# Designing an antibody Fv against a bacterial HTH cro/C1-type domain

The site on this bacterial HTH cro/C1-type domain-containing protein mixes charged side chains with nonpolar groups and exposed backbone. A binder has to cover the nonpolar surface while compensating the polar groups for the water they lose. Structures and binding outcomes here all come from computation, with no experiment behind them.

Target sequence: MKNSIKVERARHDLTQEALAERLGVSRQTINSMEKGKYVPSTVLALKLADVFGVGVEALFALEESDWQKG

Starting Fv: VH: EVQLVQSGAEVKKPGESLKISCKGSGYTSTRFFIGWVRQMPGKGLEWMGIIHMYYGDTRYSPSFQGQVTISADKSITTAYLQWSSLKASDTAMYYCARSQRYGRFEYWGQGTLVTVSS VL: DIVMTQTPLSSPVTLGQPASISCRSSQSLELAFGNIALSWLQQRPGQPPRLLIYDASNRASGVPDRFSGSGAGTDFTLKISRVEAEDVGVYYCMQSYKYPLTFGGGTKVEIK

Predicted structure:
Amino acid sequence: MKNSIKVERARHDLTQEALAERLGVSRQTINSMEKGKYVPSTVLALKLADVFGVGVEALFALEESDWQKG
Amino acid sequence: EVQLVQSGAEVKKPGESLKISCKGSGYTSTRFFIGWVRQMPGKGLEWMGIIHMYYGDTRYSPSFQGQVTISADKSITTAYLQWSSLKASDTAMYYCARSQRYGRFEYWGQGTLVTVSS
Amino acid sequence: DIVMTQTPLSSPVTLGQPASISCRSSQSLELAFGNIALSWLQQRPGQPPRLLIYDASNRASGVPDRFSGSGAGTDFTLKISRVEAEDVGVYYCMQSYKYPLTFGGGTKVEIK
């Protein structure tokens, strides 16, 4: 799954720590999401969208690999 | 219906302070942005700055940094624009605008005319 | 800062004829997944600005379909297919790609 969390965070001039505090997660969780190593829960994805003032589809997009069950 | 109602027109002298307001109604959440826009007489629009009503963080355009203060009282859904010492060049129309989706300013206040002259 | 350049500065138009307004940004306004951080505003004489178009091409609520937006990257266009008397005013493009938010210089549409 692709994400634009880093871009959106930069548009709001937020550090990873500041974003983590707003979401109630660790900075490491933010970093892992930005690198694509952690896929957020539905609730966390909706919280991200709310913090940035965007729709969820502005932050995330499916990739072909997301349709492939390993 | 969402409405933004700004405080009334002001006539001031150079050196005086001023605080104008932008009060929102028709919604219960404060999870949105308020921006302030200046329009000098006969000129175009200029962004002054933006505030997140829930989180309170404020960003200023560089030419307005240190020139004005943007603040909010989320308990009454009101944003403020404030000068500590007005200049004649502050004579302008000032608009507030609301954006729930960042960058999409769907609601605009009626404007507050500020006239600064000796 | 992202510089927004509008042309023309003034667009006198015969009633019922089309108008076309150009906006160019000093850098790309394209965000992820096909989103574009470009809006068009209308300011009628003596009135506050009004949102017409967001994300370069989407009409805001209550905006007539004679208004359309197009473009990508750094080049954007607002078109009015058939200008009506109520369309007189100044039109601004605005970018929300990054702080500070910036406007174009405006294009005055007037009836000749």

Binder residues carry HC (heavy chain) or LC (light chain), and unprefixed residues belong to the target. Numbering runs sequentially along each chain rather than following an antibody scheme. Each step is compared with the parent sequence, the best design up to that point.

## Step 1: LC Leu31→His and LC Phe33→Arg

In CDR-L1, LC Leu31 rests against Arg11, while LC Phe33 covers Lys2, Asn3 and the stretch from Ala58 to Ala61. Replacing them with histidine and arginine is predicted to weaken binding greatly. The complex can no longer be placed reliably. A charge on the largely nonpolar patch is a plausible cause, although either mutation could contribute.

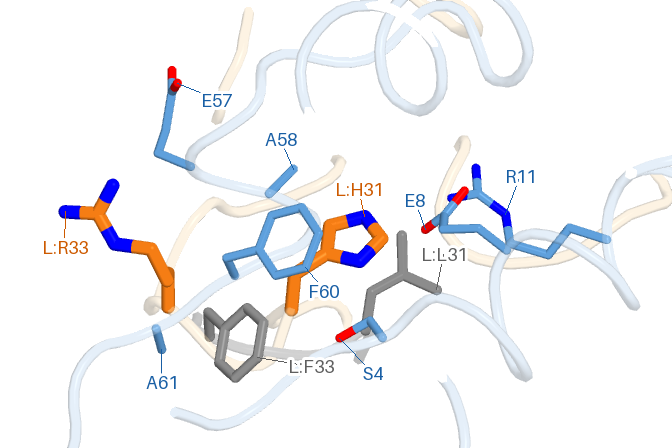
LC Leu31→His and LC Phe33→Arg are shown with old side chains gray, new ones orange and target residues, including Arg11, Ala58 and Phe60, blue. Each close-up shows one of several predicted models, with close polar atoms joined by dashes; some don't hold up in repeat predictions, and the text doesn't count them.

## Step 2: HC Tyr55→Glu and LC Ser96→Asp

Acidic residues replace HC Tyr55, which lies against Arg22 and Val51, and LC Ser96, whose backbone hydrogen-bonds to Arg11. Predicted binding weakens. LC Asp96 keeps that bond and adds a salt bridge to Arg11, but HC Glu55 only grazes Arg22. The lost aromatic packing may outweigh the new charge pair.

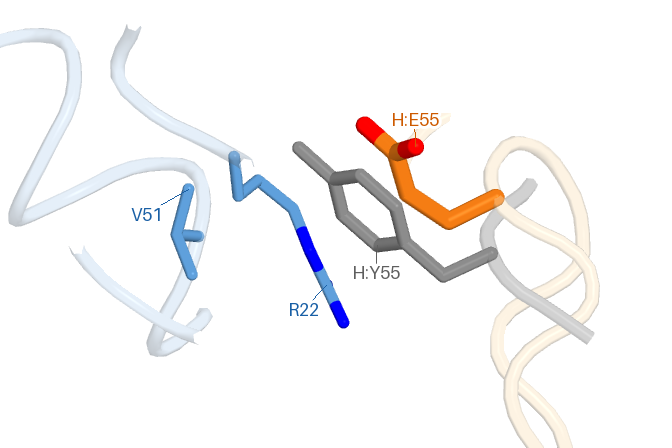
HC Tyr55→Glu is shown beside Arg22 and Val51.

## Step 3: HC Tyr55→His and HC Tyr102→Pro

Histidine replaces the HC Tyr55 ring on Arg22 and Val51. Proline replaces HC Tyr102 in CDR-H3, which contacts Arg11 and His12 and shares a backbone hydrogen bond with Gly53. The pair is predicted to weaken binding severely, and no dependable pose emerges. Proline lacks both an aromatic ring and an amide hydrogen, which could disrupt this loop, but its effect is not isolated.

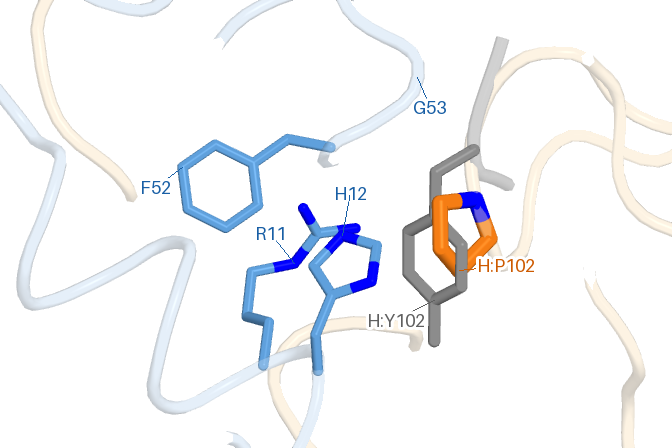
HC Tyr102→Pro appears with Arg11, His12, Phe52 and Gly53.

## Step 4: LC Leu31→Trp and LC Phe33→Gln

Tryptophan takes the place of LC Leu31 on Arg11, and glutamine that of LC Phe33 on the patch around Phe60. Modelled binding is much weaker, again without a reliable arrangement of the chains. As in step 1, the result suggests that at least one of the original nonpolar side chains helps seat CDR-L1.

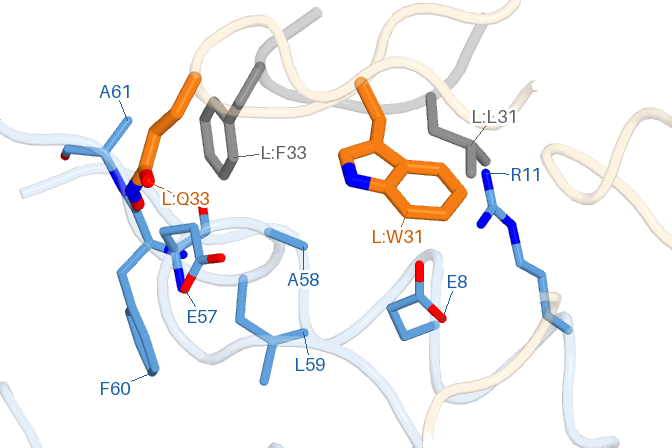
LC Leu31→Trp and LC Phe33→Gln are drawn near Arg11 and Glu57 through Ala61.

## Step 5: HC Tyr55→Trp

HC Tyr55, the CDR-H2 contact with Arg22 and Val51, receives a larger ring. Predicted binding is essentially unchanged, so tyrosine stays. HC Trp55 lies against Arg22 but gives up Val51, suggesting that either broad aromatic face can serve beside the arginine.

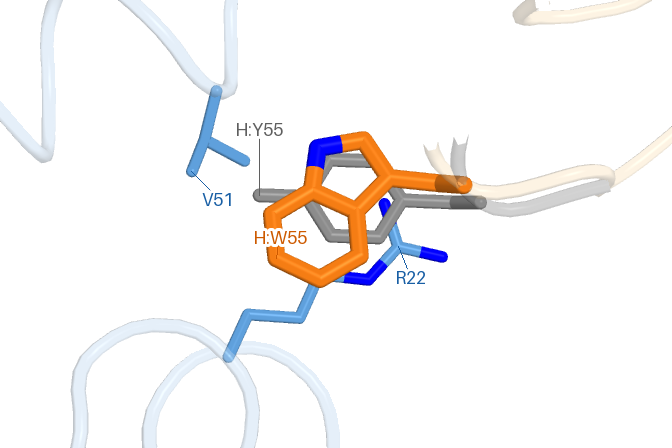
HC Tyr55→Trp is shown with Arg22 and Val51.

## Step 6: HC Tyr102→Phe and LC Tyr97→Leu

HC Tyr102, which meets Arg11, His12 and the Gly53 backbone, loses its hydroxyl. LC Tyr97, whose backbone hydrogen-bonds to Arg11, becomes leucine. Together the mutations are predicted to strengthen binding, and both enter the parent sequence. HC Phe102 preserves the tyrosine's contacts, while LC Leu97 only brushes Arg11. The contacts do not explain the gain, and neither mutation can be credited alone.

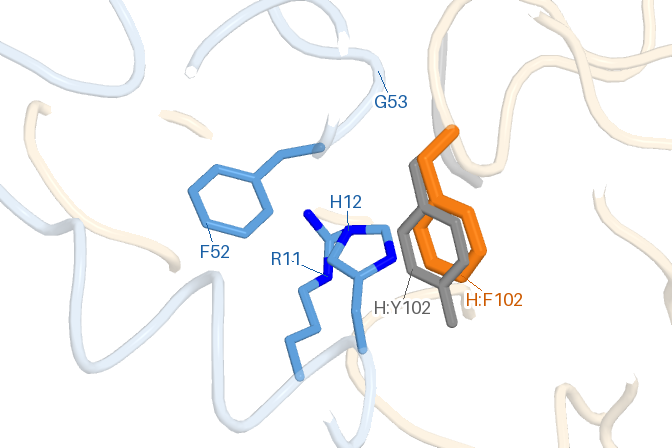
HC Tyr102→Phe is drawn among Arg11, His12, Phe52 and Gly53.

## Step 7: HC Phe102→Trp

Enlarging the HC Phe102 ring, which sits against Arg11 and His12, is predicted to weaken binding. HC Trp102 retains His12 and the Gly53 backbone bond but leaves Arg11, and HC Arg31 loses its packing against Asp50. The bulkier indole may shift the heavy chain on the target.

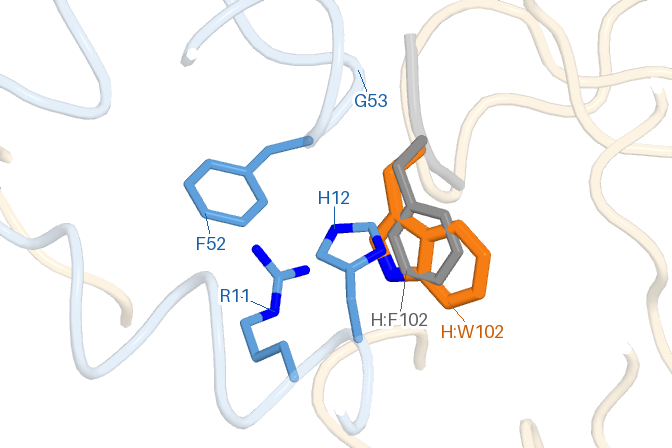
HC Phe102→Trp appears beside Arg11, His12, Phe52 and Gly53.

## Step 8: LC Leu97→Asp

Aspartate replaces LC Leu97, which has only a glancing contact with Arg11. Computed binding weakens. The backbone bond to Arg11 returns without a salt bridge, while HC Arg59 loses its hydrogen bond to the Asp13 backbone. The carboxylate may pay for shedding water without finding a charged partner.

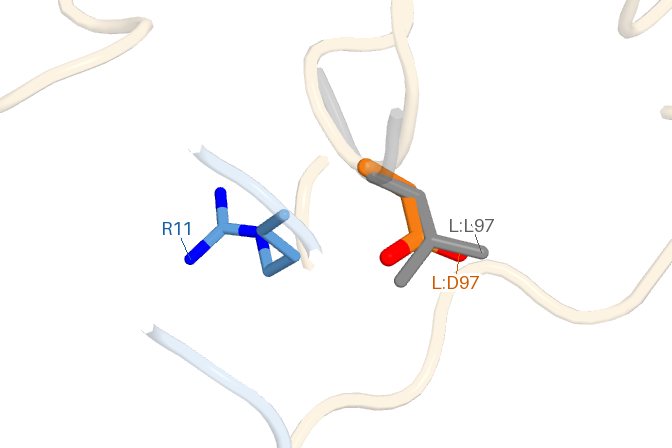
LC Leu97→Asp is shown next to Arg11.

## Step 9: HC Arg101→Ser and HC Phe102→Leu

Smaller residues replace HC Arg101, which leans on Val54, and HC Phe102, which covers Arg11 and His12. Predicted binding holds roughly level, and neither mutation is kept. HC Ser101 skims Phe52 through Val54. HC Leu102 still covers Arg11 and His12 but lacks the Gly53 bond, while LC Ser96 gains a hydrogen bond to Arg11. These gains and losses may cancel.

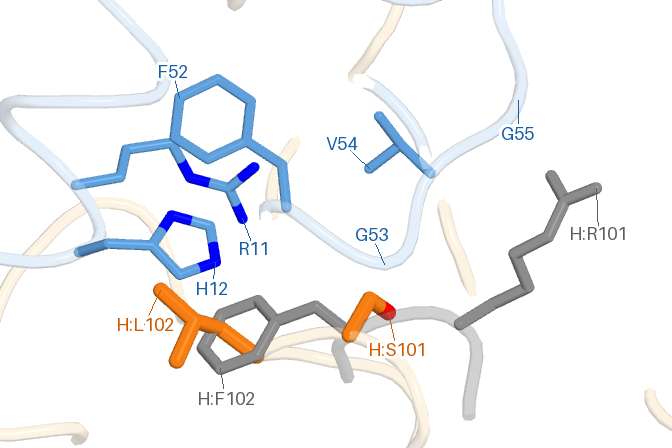
HC Arg101→Ser and HC Phe102→Leu appear with Arg11, His12 and Phe52 through Gly55.

## Step 10: LC Asn35→Tyr

LC Asn35 in CDR-L1 scarcely reaches Ala58. A tyrosine here is predicted to strengthen binding and is carried forward. LC Tyr35 lies against both Glu57 and Ala58, so its longer, flat side chain probably extends the surface already covered by LC Phe33.

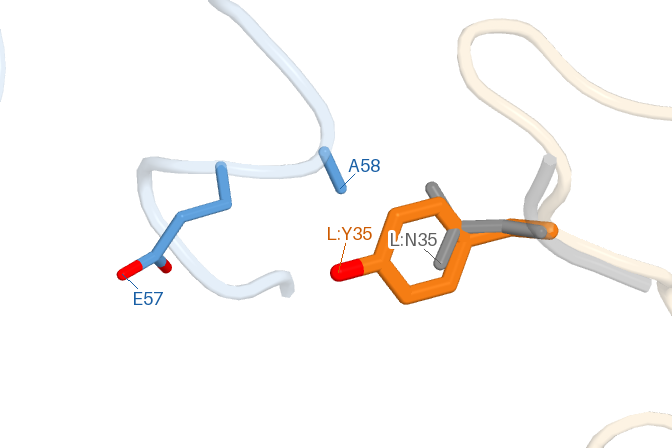
LC Asn35→Tyr is drawn beside Glu57 and Ala58.

## Step 11: HC Tyr55→Asn

A small amide replaces the HC Tyr55 ring on Arg22 and Val51. The mutation is predicted to weaken binding. HC Asn55 makes no lasting contact with the target, which supports the inference from steps 2 and 5 that this position benefits from a large ring's reach.

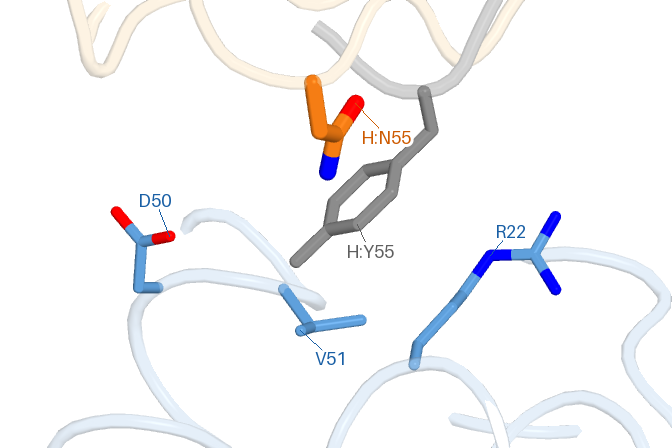
HC Tyr55→Asn is shown near Arg22, Asp50 and Val51.

## Step 12: LC Leu101→Trp

LC Leu101 in CDR-L3 has no persistent target contact. With tryptophan, predicted binding strengthens, and the mutation joins the parent sequence. LC Trp101 also stays off the target, but LC Tyr99 now meets Asp13. HC Arg59 loses a hydrogen bond to the His12 backbone, and HC Arg101 loses its packing against Val54. An indirect adjustment of the loops is plausible, though the contacts leave the cause unclear.

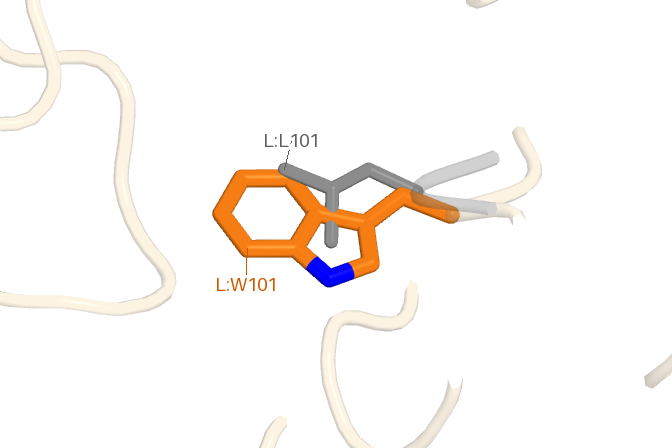
LC Leu101→Trp is shown with no target residue close enough to draw.

## Step 13: HC Arg31→Ser and HC Arg101→Tyr

HC Arg31 forms a salt bridge with Asp50, and HC Arg101 hydrogen-bonds to the Val54 backbone. Exchanging them for serine and tyrosine is predicted to weaken binding sharply. HC Ser31 hydrogen-bonds to Asp50, HC Tyr101 rests on Val54, and LC Ser96 loses a hydrogen bond to Arg11. The missing salt bridge is a likely contributor, but it cannot be separated from the effect of the new tyrosine.

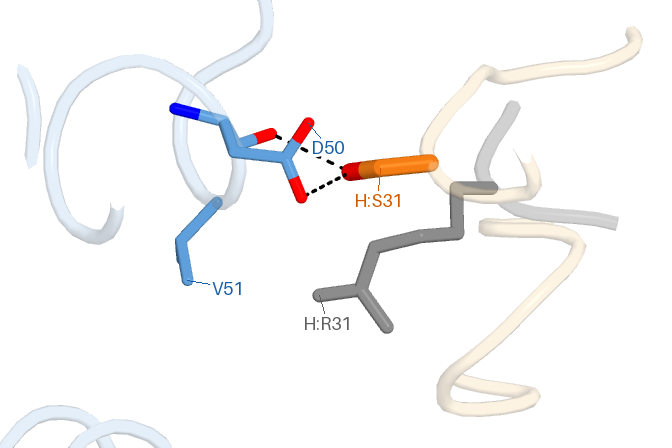
HC Arg31→Ser appears with Asp50 and Val51.

## Step 14: HC Gly103→Ala

HC Gly103, in marginal contact with Arg11, gains a methyl group. Modelled binding becomes far weaker. HC Ala103 forms a backbone hydrogen bond with Gly53, while HC Arg101 trades its hydrogen bond to Val54 for packing. These exchanges hardly account for so large a loss; CDR-H3 may need glycine's small size or backbone freedom.

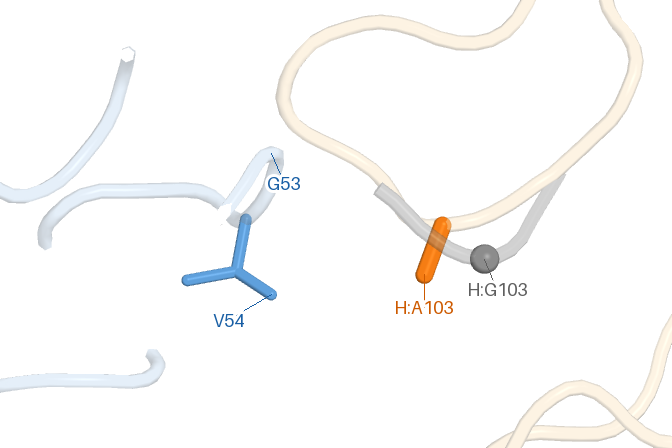
HC Gly103→Ala is shown near Gly53 and Val54, with the old binder laid onto the new pose.

## Step 15: HC Asp57→Trp

Tryptophan replaces HC Asp57, the salt-bridge partner of Arg22. Little changes in predicted binding, and the parent sequence keeps aspartate. HC Trp57 covers Arg22 and Val51, while HC Tyr55 leaves Arg22 and hydrogen-bonds to Asp50. HC Arg101 swaps its Val54 hydrogen bond for packing and pairs with Glu57, which LC Tyr35 no longer covers. The rearranged contacts appear to balance.

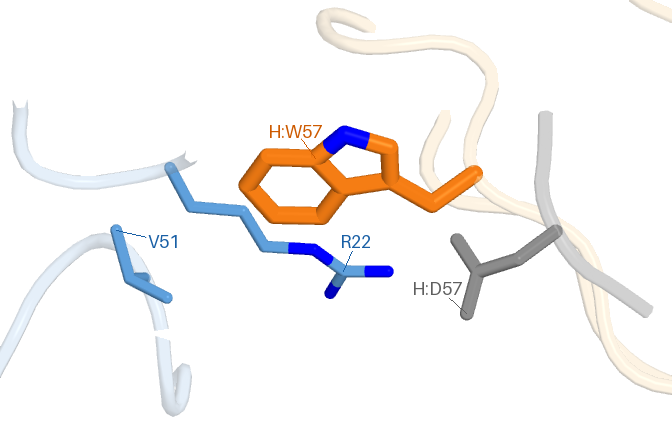
HC Asp57→Trp is drawn with Arg22 and Val51.

## Step 16: HC Phe102→Gly

Removing the HC Phe102 side chain from Arg11, His12 and Gly53 is predicted to weaken binding greatly. The Gly53 backbone bond survives, but the packing disappears and HC Arg59 loses some contact with Asp13. Arg11 loses a hydrogen bond with LC Ser96 and gains one with the LC Leu97 backbone. Backbone bonding apparently cannot substitute for side-chain cover here.

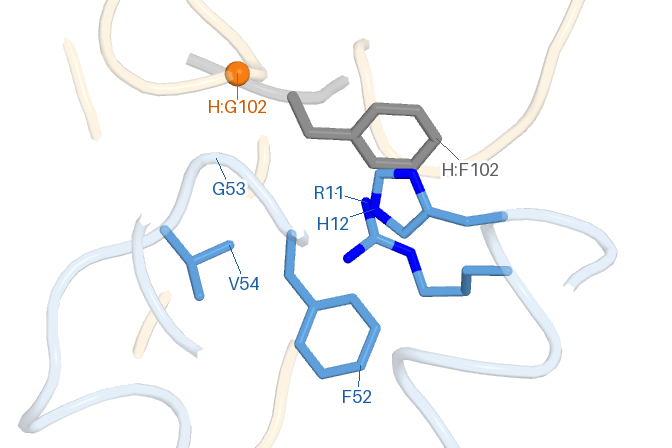
HC Phe102→Gly appears among Arg11, His12 and Phe52 through Val54.

## Step 17: HC Arg59→His

HC Arg59 engages Asp13 through packing, a salt bridge and a hydrogen bond to its backbone. Histidine leaves predicted binding about the same and is not adopted. HC His59 retains only the packing, so the polar interactions may bring little net benefit over contact with water.

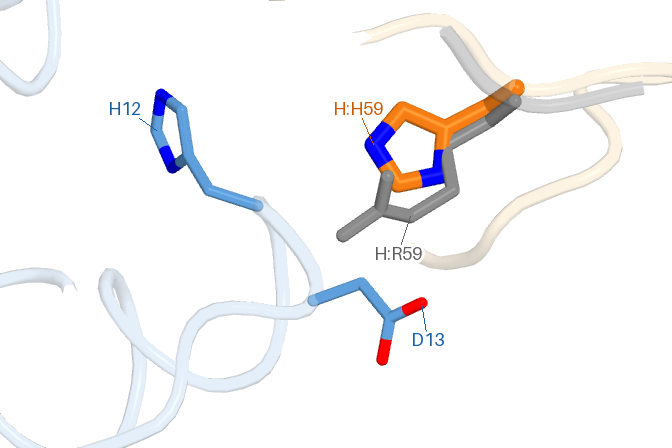
HC Arg59→His is shown beside His12 and Asp13.

## Step 18: HC Phe102→Trp

Tryptophan again replaces HC Phe102 on Arg11, His12 and Gly53, now in a parent sequence containing LC Tyr35 and LC Trp101. It is predicted to weaken binding by a wide margin. HC Trp102 keeps the local contacts, and HC Arg101 regains packing on Val54. Arg11 exchanges a hydrogen bond with LC Ser96 for one with the LC Leu97 backbone. The contacts do not explain the size of the loss, though crowding would fit both tryptophan results.

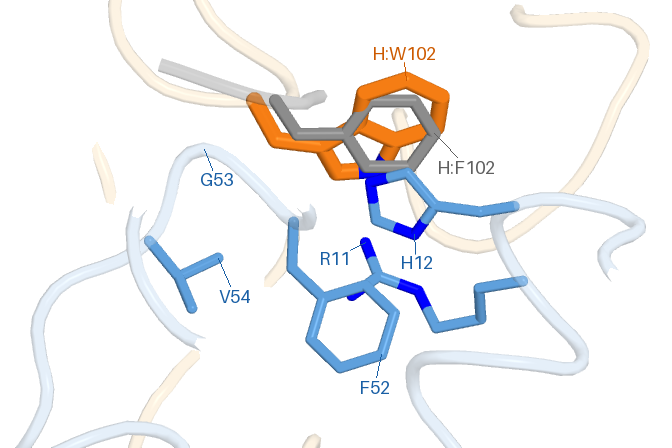
HC Phe102→Trp is drawn with Arg11, His12 and Phe52 through Val54.

## The final design and what the target favors

The best design arises in step 12 and carries HC Tyr102→Phe, LC Asn35→Tyr, LC Tyr97→Leu and LC Leu101→Trp. It is predicted to bind far more strongly than the starting Fv, with a confidently modelled interface.

Final Fv: VH: EVQLVQSGAEVKKPGESLKISCKGSGYTSTRFFIGWVRQMPGKGLEWMGIIHMYYGDTRYSPSFQGQVTISADKSITTAYLQWSSLKASDTAMYYCARSQRFGRFEYWGQGTLVTVSS VL: DIVMTQTPLSSPVTLGQPASISCRSSQSLELAFGYIALSWLQQRPGQPPRLLIYDASNRASGVPDRFSGSGAGTDFTLKISRVEAEDVGVYYCMQSLKYPWTFGGGTKVEIK

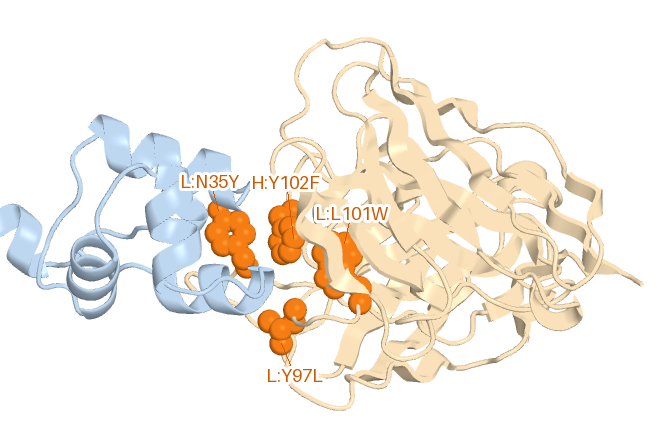
The final complex shows the target in pale blue, the binder in pale orange and the side chains that differ from the start as orange spheres.

The predictions favor a medium-sized nonpolar side chain at HC 102, covering Arg11 and His12, followed by glycine at HC 103. Phenylalanine suits HC 102, and leucine is tolerated alongside HC Ser101. In CDR-L1 they favor keeping LC Leu31 on Arg11 and LC Phe33 on the patch around Phe60, although these are tested only together, and adding LC Tyr35 over Glu57 and Ala58. LC Trp101 helps without steady target contact.

Among the remaining heavy-chain contacts, the predictions favor a large aromatic at HC 55 against Arg22 and, less certainly, HC Arg31 opposite Asp50. The salt bridges from HC Asp57 and HC Arg59 each appear replaceable by packing. The changes to avoid are tryptophan, glycine and probably proline at HC 102, alanine at HC 103, short polar residues at HC 55, and probably polar replacements for LC Phe33. Neither design that adds an acid near Arg11 improves predicted binding, so opposite charge alone is a poor guide at this site.